Q: The target is bacterial large ribosomal subunit protein uL18: MNHKTRKLSRKIRVSSKVKSVARRPRLHVVRSNKHVYVQIIGGGGKIIASACDVGLKGTKTQKALEVGKIIAGKALKQKVDRIAFDRGAYKFHGRVKAIASGARDAGLQF

The starting nanobody, numbered sequentially along the chain: QVQLVETGGGLVQPGGSLRLSCTASGFTFEINMMTWYRQAPGKQRELVAVIFAVDDDANYTDSVRGRFTISRDNTKNMVYLQMNSLKPEDTAVYYCNVNMNSSWGQGTQVTVSS

Predicted starting complex, target first:
């Protein structure tokens, strides 16, 4: 199967676009079967804010939406209102999409 | 490569306290989220607490909120779990973990006598 080769090619192209907007901090998403974790990573790899769905109530998608709102609130308190959304190798749907929607709803621009 | 060594378990009476320690090596500790899990006999391993790379951010499951405190020391590559007001239901093997790696240590046994 050529999935690994295609995934590497997509990663290379996505990395080039992220470099062109590198002045913005990155909102990086990590997902497991049960949980989602997000970090905002600034210059030099400094972690500006973090959030996860542990202890939140609701469906996995409802919790992901709330995680998006939480990370946006933390970012705004740090005077960060513009980010680059970094979904990594995950597809933009389900919980990943919910995180983005919550972050936009709470005021992050991307 | 990744090594996770849990210590501090033991036998305690209900209402007692224990402090678990986890020594981590083989990865860049200070930029990674660290977790504590537990596994009771015959049950699936369950998440207990999360500490992010930003020291003031931690999350807990409802069953331990208010009783357990997760903390970290980036200079020693250690993560801790302070367990207060222990209950028989907390009896389990406790494991620490790094989110970016699926490696597990041997864990440390906590037994709370009923």
């Amino acid at each position: 199967m050529n999935h690994k080769t295609r995934k590497l090619s997509r990663k290379i192209r996505v990395s080039s676009k992220v470099k062109s907007v590198a002045r913005r901090p990155r909102l990086h998403v990590v997902r497991s079967n049960k949980h989602v974790y997000v970090q905002i990573i600034g210059g030099g790899g400094k972690i500006i804010a973090s959030a996860c769905d542990v202890g939140l109530k609701g469906t996995k998608t409802q919790k992901a939406l709330e995680v998006g709102k939480i990370i946006a609130g933390k970012a705004l308190k740090q005077k960060v209102d513009r980010i680059a959304f970094d979904r990594g190798a995950y597809k933009f749907h389900g919980r990943v999409k919910a995180i983005a929607s919550g972050a936009r709803d709470a005021g992050l621009q991307f | 490569q990744v090594q996770l060594v849990e210590t501090g378990g033991g036998l305690v009476q209900p209402g007692g306290s224990l402090r678990l320690s986890c020594t981590a090596s083989g990865f860049t500790f200070e930029i990674n989220m660290m977790t504590w899990y537990r596994q009771a006999p015959g049950k699936q391993r369950e998440l207990v607490a999360v500490i992010f790379a930003v020291d003031d951010d931690a999350n807990y499951t409802d069953s331990v909120r208010g009783r357990f405190t997760i903390s970290r020391d980036n200079t020693k590559n250690m993560v801790y779990l302070q367990m207060n007001s222990l209950k028989p239901e907390d009896t389990a093997v406790y494991y620490c973990n790094v989110n970016m790696n699926s490696s597990w240590g041997q864990g440390t046994q906590v037994t709370v006598s009923s």

A: Structures here are modeled rather than measured, so every binding effect is a prediction.

Q: The first mutant carries E30S and N32D in CDR1, where the original contacts are unknown because the starting design has no reliable placement. Does predicted binding rise?

A: Yes, it rises sharply, and this becomes the working design. Binder D32 hydrogen-bonds to the target's Y37, Q39 and S50 and rests against I47, while binder S30 makes no consistent contact. A carboxylate accepting hydrogen bonds plausibly anchors the loop on these strands, though both replacements arrive together.

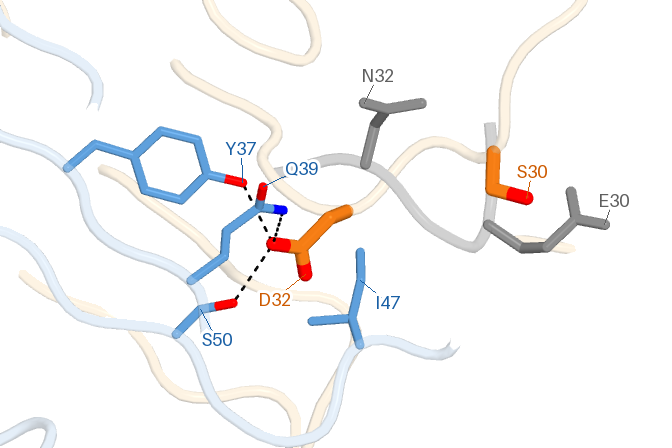
N32D and E30S near target Y37, Q39, I47 and S50, with the old binder overlaid on the new pose, old side chains gray, new ones orange and target residues blue. Dashes in these pictures mark polar contacts in a single prediction; the text counts only contacts that most of the models share.

Q: In CDR2, F52 lies against the target's Y37, S50, A51 and C52, and D57 forms a salt bridge with target K74, on a helix. With F52M and D57N, should we expect improvement?

A: No, expect a decline. Methionine misses target C52, neutral asparagine loses the salt bridge, and binder D32 lets go of target Q39. Either replacement could be responsible.

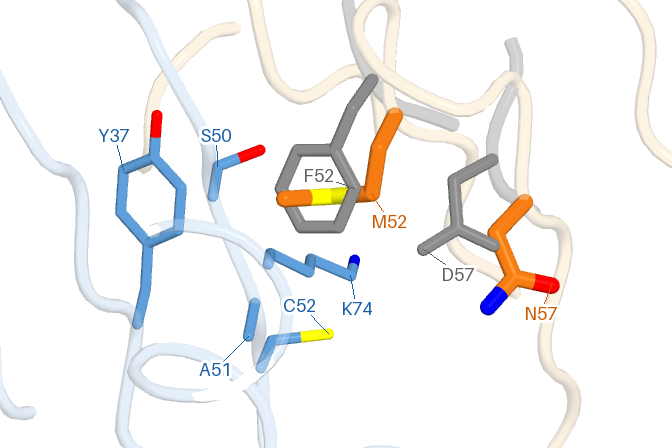
F52M and D57N with target Y37, S50, A51, C52 and K74.

Q: Is D57P alone, replacing that same partner of target K74, a predicted upgrade?

A: No, a downgrade. Proline makes no lasting contact. Binder D56 picks up a salt bridge to K74, but apparently cannot make up for the missing aspartate or a stiffened loop.

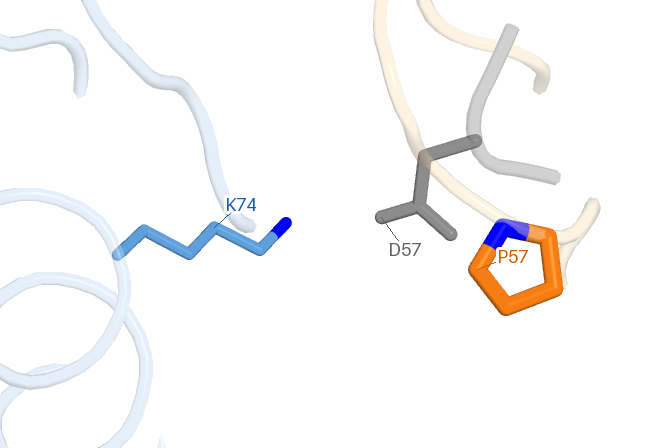
D57P with target K74.

Q: Binder V50, in CDR2, touches the target's C52 and V54, beside binder F52 on the strand. Is the V50L and F52L mutant predicted to bind more or less avidly than the working design?

A: Much less avidly. L50 keeps only target C52, and L52 merely grazes target S50, A51 and K74. Binder D32, L47 and V54 also lose their contacts with target Q39, H35 and I47, respectively. Shape seems to matter here beyond hydrophobicity.

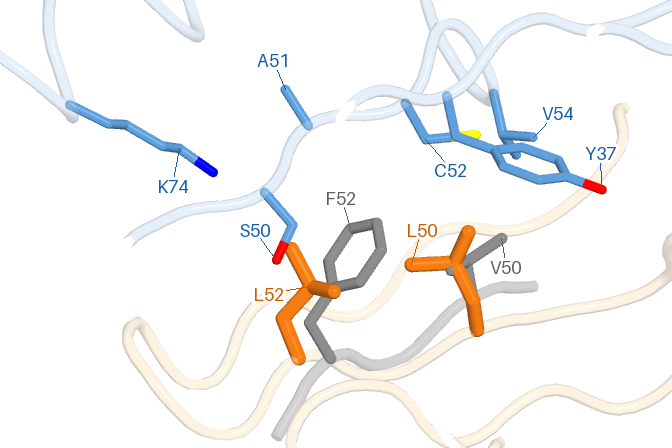
V50L and F52L with target Y37, S50, A51, C52, V54 and K74.

Q: What happens to predicted binding with F52P and D57F, replacing the ring on the target's strand and the acid paired with its K74?

A: It gets much weaker, and the nanobody has no dependable position. Losing aromatic packing and a charge pair together is a likely cause, and proline may also distort CDR2.

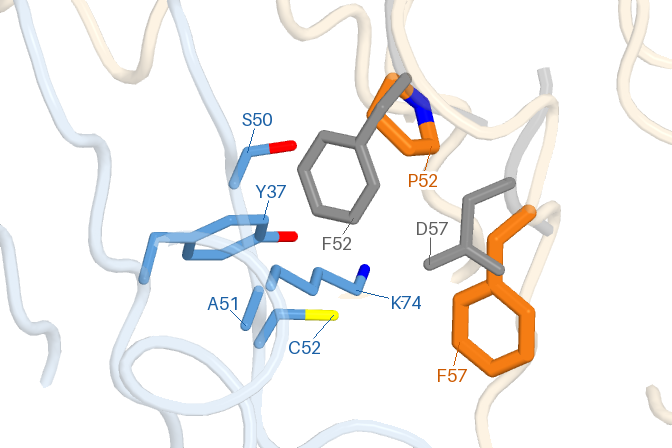
F52P and D57F with target Y37, S50, A51, C52 and K74.

Q: Binder D32 hydrogen-bonds to target Y37, Q39 and S50, while F52 covers the adjoining surface. Do D32Y and F52V leave predicted binding unchanged?

A: No, it drops steeply, with no trustworthy placement. Tyrosine may be too bulky for the polar site, and valine too short to stand in for a ring.

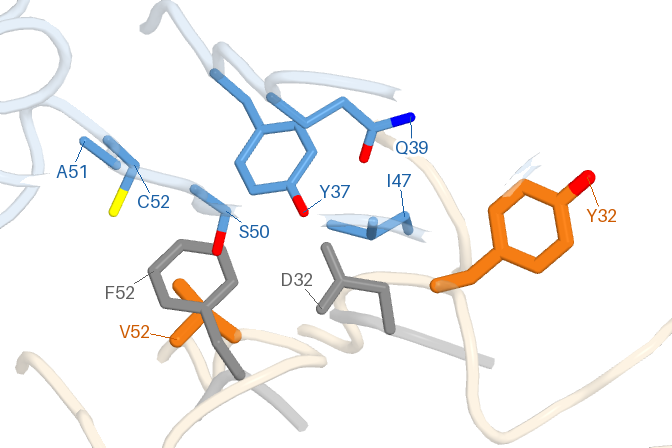
D32Y and F52V with target Y37, Q39, I47, S50, A51 and C52.

Q: M100, in CDR3, rests on the target's S32 and Y37. Does computed binding rise after M100R?

A: Yes, greatly, and the working design takes on R100. Arginine keeps only Y37, perhaps because its long, flat-tipped side chain suits an aromatic neighbor. Yet binder D32 and F52 lose target Y37, binder L47 loses target H35, and framework R65 nears the target's like-charged K57. The contacts do not explain the gain.

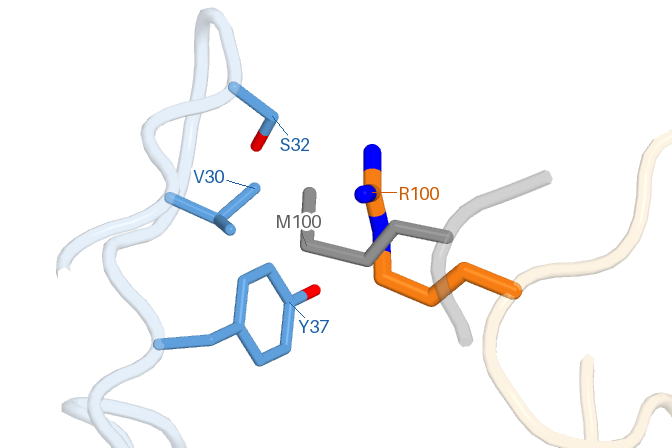
M100R with target V30, S32 and Y37.

Q: Binder D32 now bonds to target Q39 and S50 and touches I47, whereas A58 in CDR2 has no regular partner. Should we expect D32N and A58T to improve things?

A: No, expect a steep decline, with the binding position left uncertain. Asparagine is about the size of aspartate, so the lost charge and an acceptor turned donor are suspects, though A58T is not tested separately.

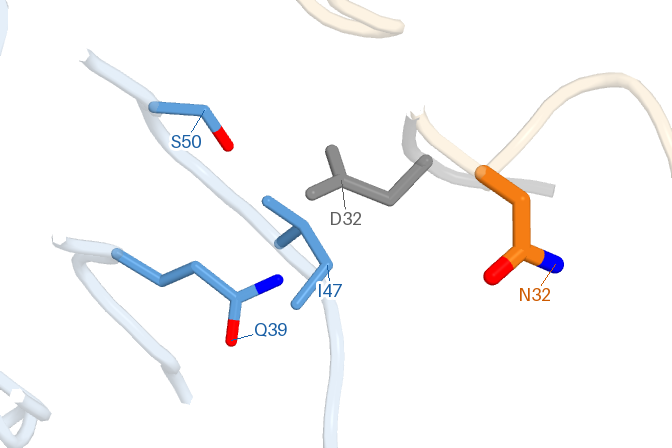
D32N with target Q39, I47 and S50, the mutant overlaid on the earlier pose.

Q: Binder R100 leans on target Y37. Is R100Q a predicted upgrade?

A: No, a downgrade, although glutamine still touches Y37. Since methionine also does less well than arginine, positive charge or extra reach may be what helps.

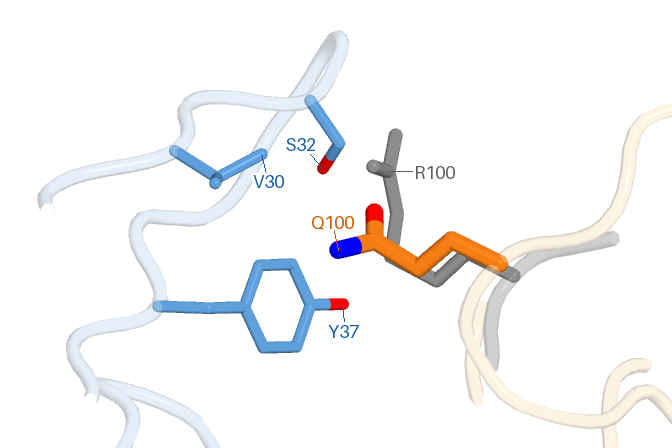
R100Q with target V30, S32 and Y37.

Q: Neither F29 in CDR1 nor A58 in CDR2 consistently touches the target. With F29G and A58T, is binding modeled as more or less avid?

A: More avid, and both join the working design. Neither new residue makes steady contact, but binder D57 now also nestles against target K74, and binder N59 hydrogen-bonds to the backbone of target V54. The loops may settle differently, though neither replacement can be credited alone. T58 being tolerated here does point to D32N as the earlier problem.

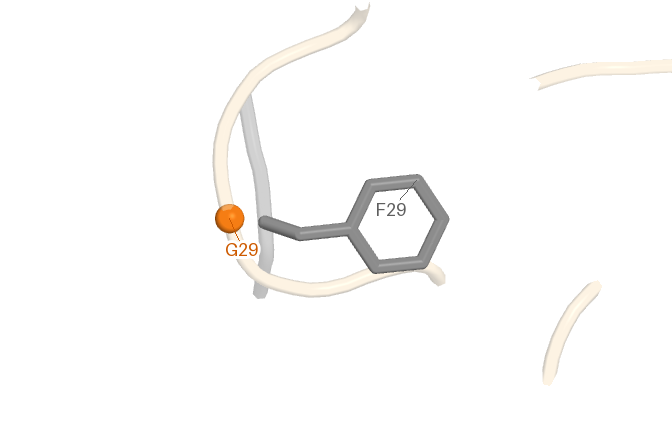
F29G, with no target residue close enough to draw.

Q: Binder D32 holds target Q39 and S50, and binder V54, in CDR2, sits against target A49. What happens to predicted binding with D32L and V54M?

A: It weakens drastically, and no convincing arrangement emerges. Leucine's side chain cannot form aspartate's hydrogen bonds, and methionine may crowd the strand.

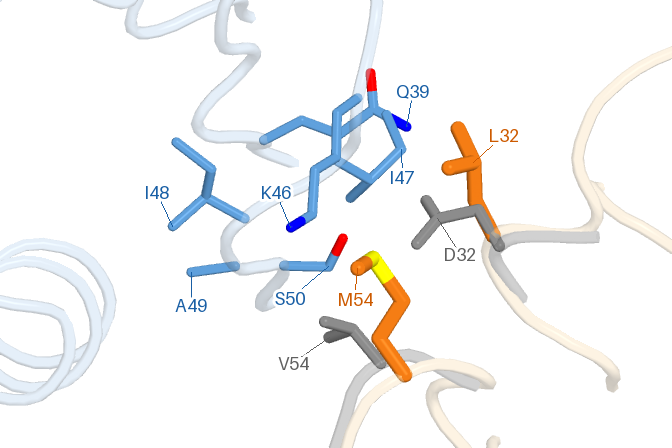
D32L and V54M with target Q39, I47, A49 and S50, the mutant overlaid on the earlier pose.

Q: Binder S30 has no stable contact. Does S30E, restoring the original residue, leave predicted binding unchanged?

A: Yes, about unchanged, so the working design keeps serine. Binder E30 and V54 both reach target I47 without evident benefit. This suggests that N32D supplies the gain in the first mutant.

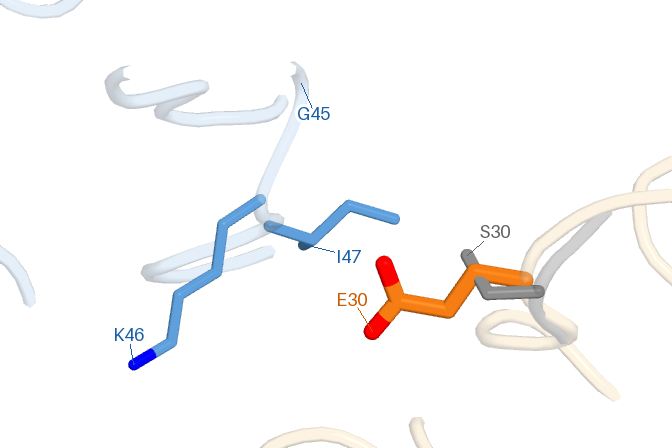
S30E with target G45, K46 and I47.

Q: Binder D57 touches and pairs with target K74, and R100 meets target Y37. Does modeled binding rise after D57N and R100N?

A: No, it falls a long way. Each asparagine only brushes the old partner. The likely costs are the salt bridge at position 57 and reach or charge at 100.

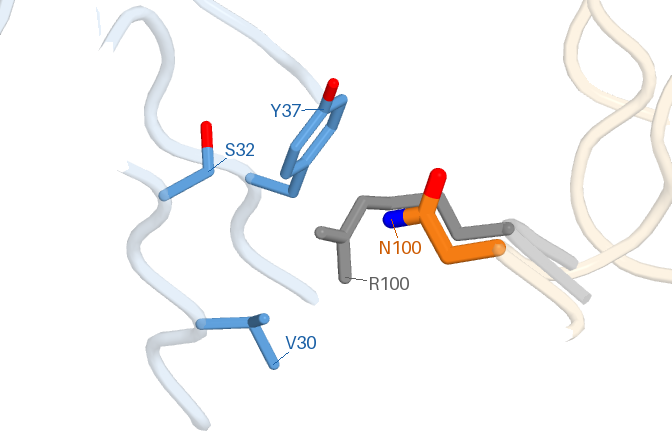
R100N with target V30, S32 and Y37.

Q: Binder V50 and N59 both contact target C52 and V54, with N59 also bonding to the latter's backbone. Should we expect improvement from V50P and N59L?

A: No, expect a large decline and no well-defined complex. Proline may disrupt the nanobody's own strand, while leucine lacks the amide for that hydrogen bond.

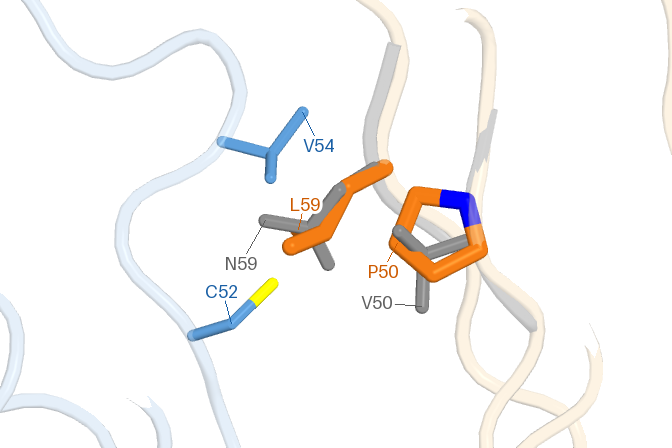
V50P and N59L with target C52 and V54, the mutant overlaid on the earlier pose.

Q: The binder's V50 meets target C52 and V54, and its own V54 meets target A49. Is V50F with V54R a predicted upgrade?

A: No, a major downgrade, with no credible placement. Both new side chains are much larger than valine and may keep CDR2 from lying close to the target.

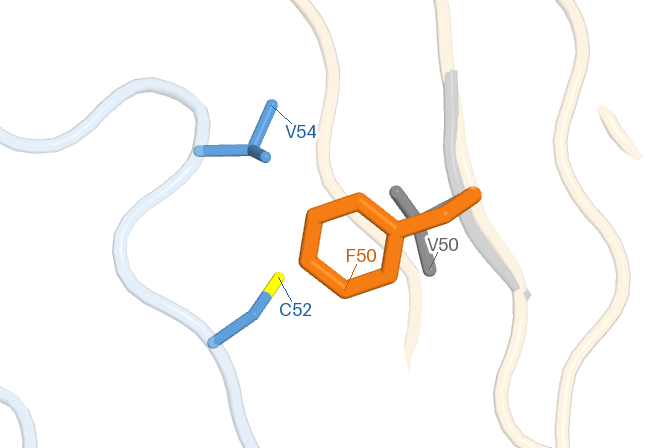
V50F with target C52 and V54, the mutant overlaid on the earlier pose.

Q: Binder F52 covers target S50, A51 and C52, next to binder V54 on A49. Would F52L and V54L be expected to bind more or less avidly?

A: Far less avidly, and the position becomes unclear. Both mutants containing F52L fare badly, hinting that a flat ring fits this strand better than a branched chain, though each carries another replacement.

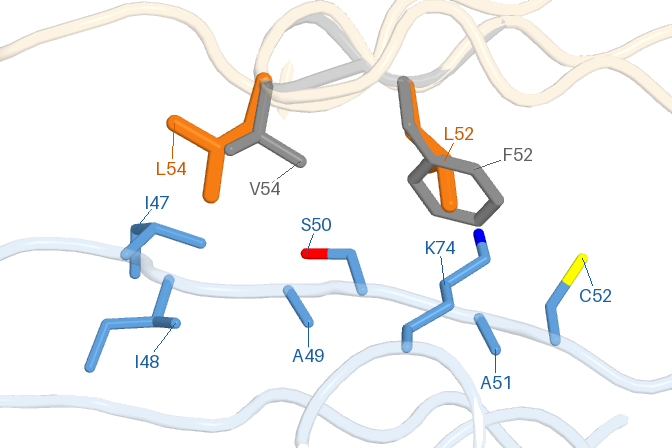
F52L and V54L with target A49, S50, A51, C52 and K74, the mutant overlaid on the earlier pose.

Q: Binder D55, in CDR2, shares target K74 with D57, each forming a salt bridge. What happens to predicted binding with D55E and D57F?

A: It gets far weaker, with no settled binding mode. Keeping an acid at position 55 is not enough: glutamate's extra length may misplace the charge, and phenylalanine has none to offer.

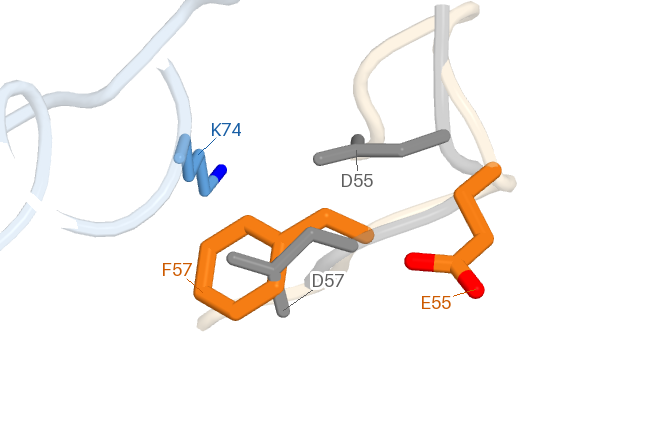
D55E and D57F with target K74, the mutant overlaid on the earlier pose.

Q: Do D55G and D57P, replacing the same partners of target K74, leave predicted binding unchanged?

A: No, it goes down heavily. Neither new residue holds the target. Binder L47 gains target H35 and Y37, but binder V54 leaves target A49, and R65 loses a hydrogen bond to the backbone of target G55. Removing the salt bridges probably lets the nanobody shift.

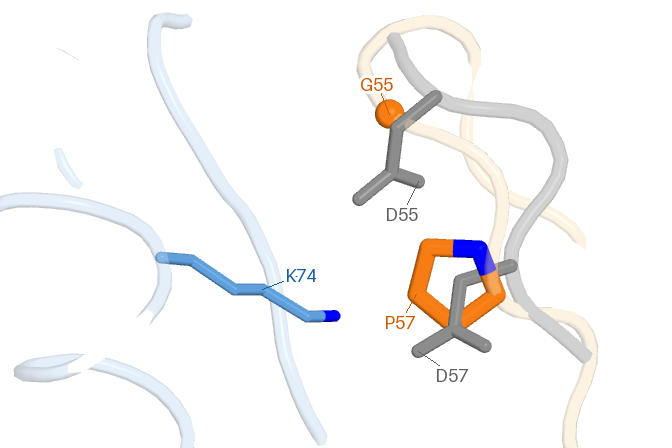
D55G and D57P with target K74.

Q: Which design comes out best overall?

A: The one carrying F29G, E30S, N32D, A58T and M100R, with a confidently modeled interface and far better predicted binding than the start: QVQLVETGGGLVQPGGSLRLSCTASGFTGSIDMMTWYRQAPGKQRELVAVIFAVDDDTNYTDSVRGRFTISRDNTKNMVYLQMNSLKPEDTAVYYCNVNRNSSWGQGTQVTVSS

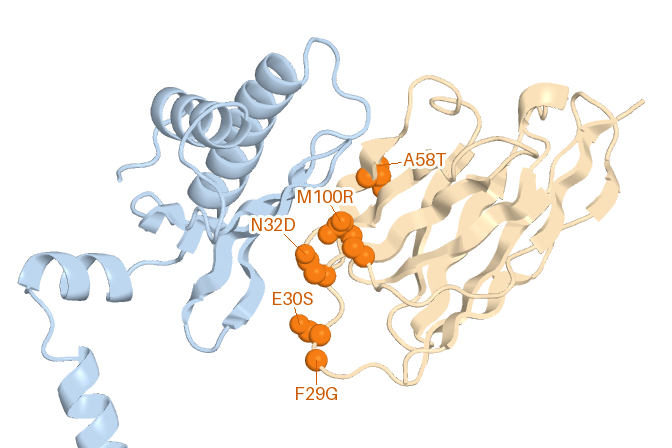
The whole final complex, with the target pale blue, the binder pale orange and side chains that differ from the start as orange spheres.

Q: What does this target want from a binder?

A: The predictions favor aspartate at binder position 32, hydrogen-bonding to target Q39 and S50, and aspartates at 55 and 57, pairing with target K74. They favor arginine at 100 over methionine or glutamine, lying against target Y37 along with binder M33.

Along the target's stretch from A49 to V54, they favor close-fitting CDR2 side chains: compact valines at binder positions 50 and 54, a phenylalanine ring at 52, and asparagine at 59 to bond with the backbone. Framework L47 on target V54 and R65 on the backbone of target G55 complete the interface, while binder position 30 accepts serine or glutamate.

They disfavor neutralizing the aspartates, enlarging the valines, replacing the ring or putting proline at these CDR2 contacts. Most of those warnings come from paired replacements, so the share of each position remains uncertain.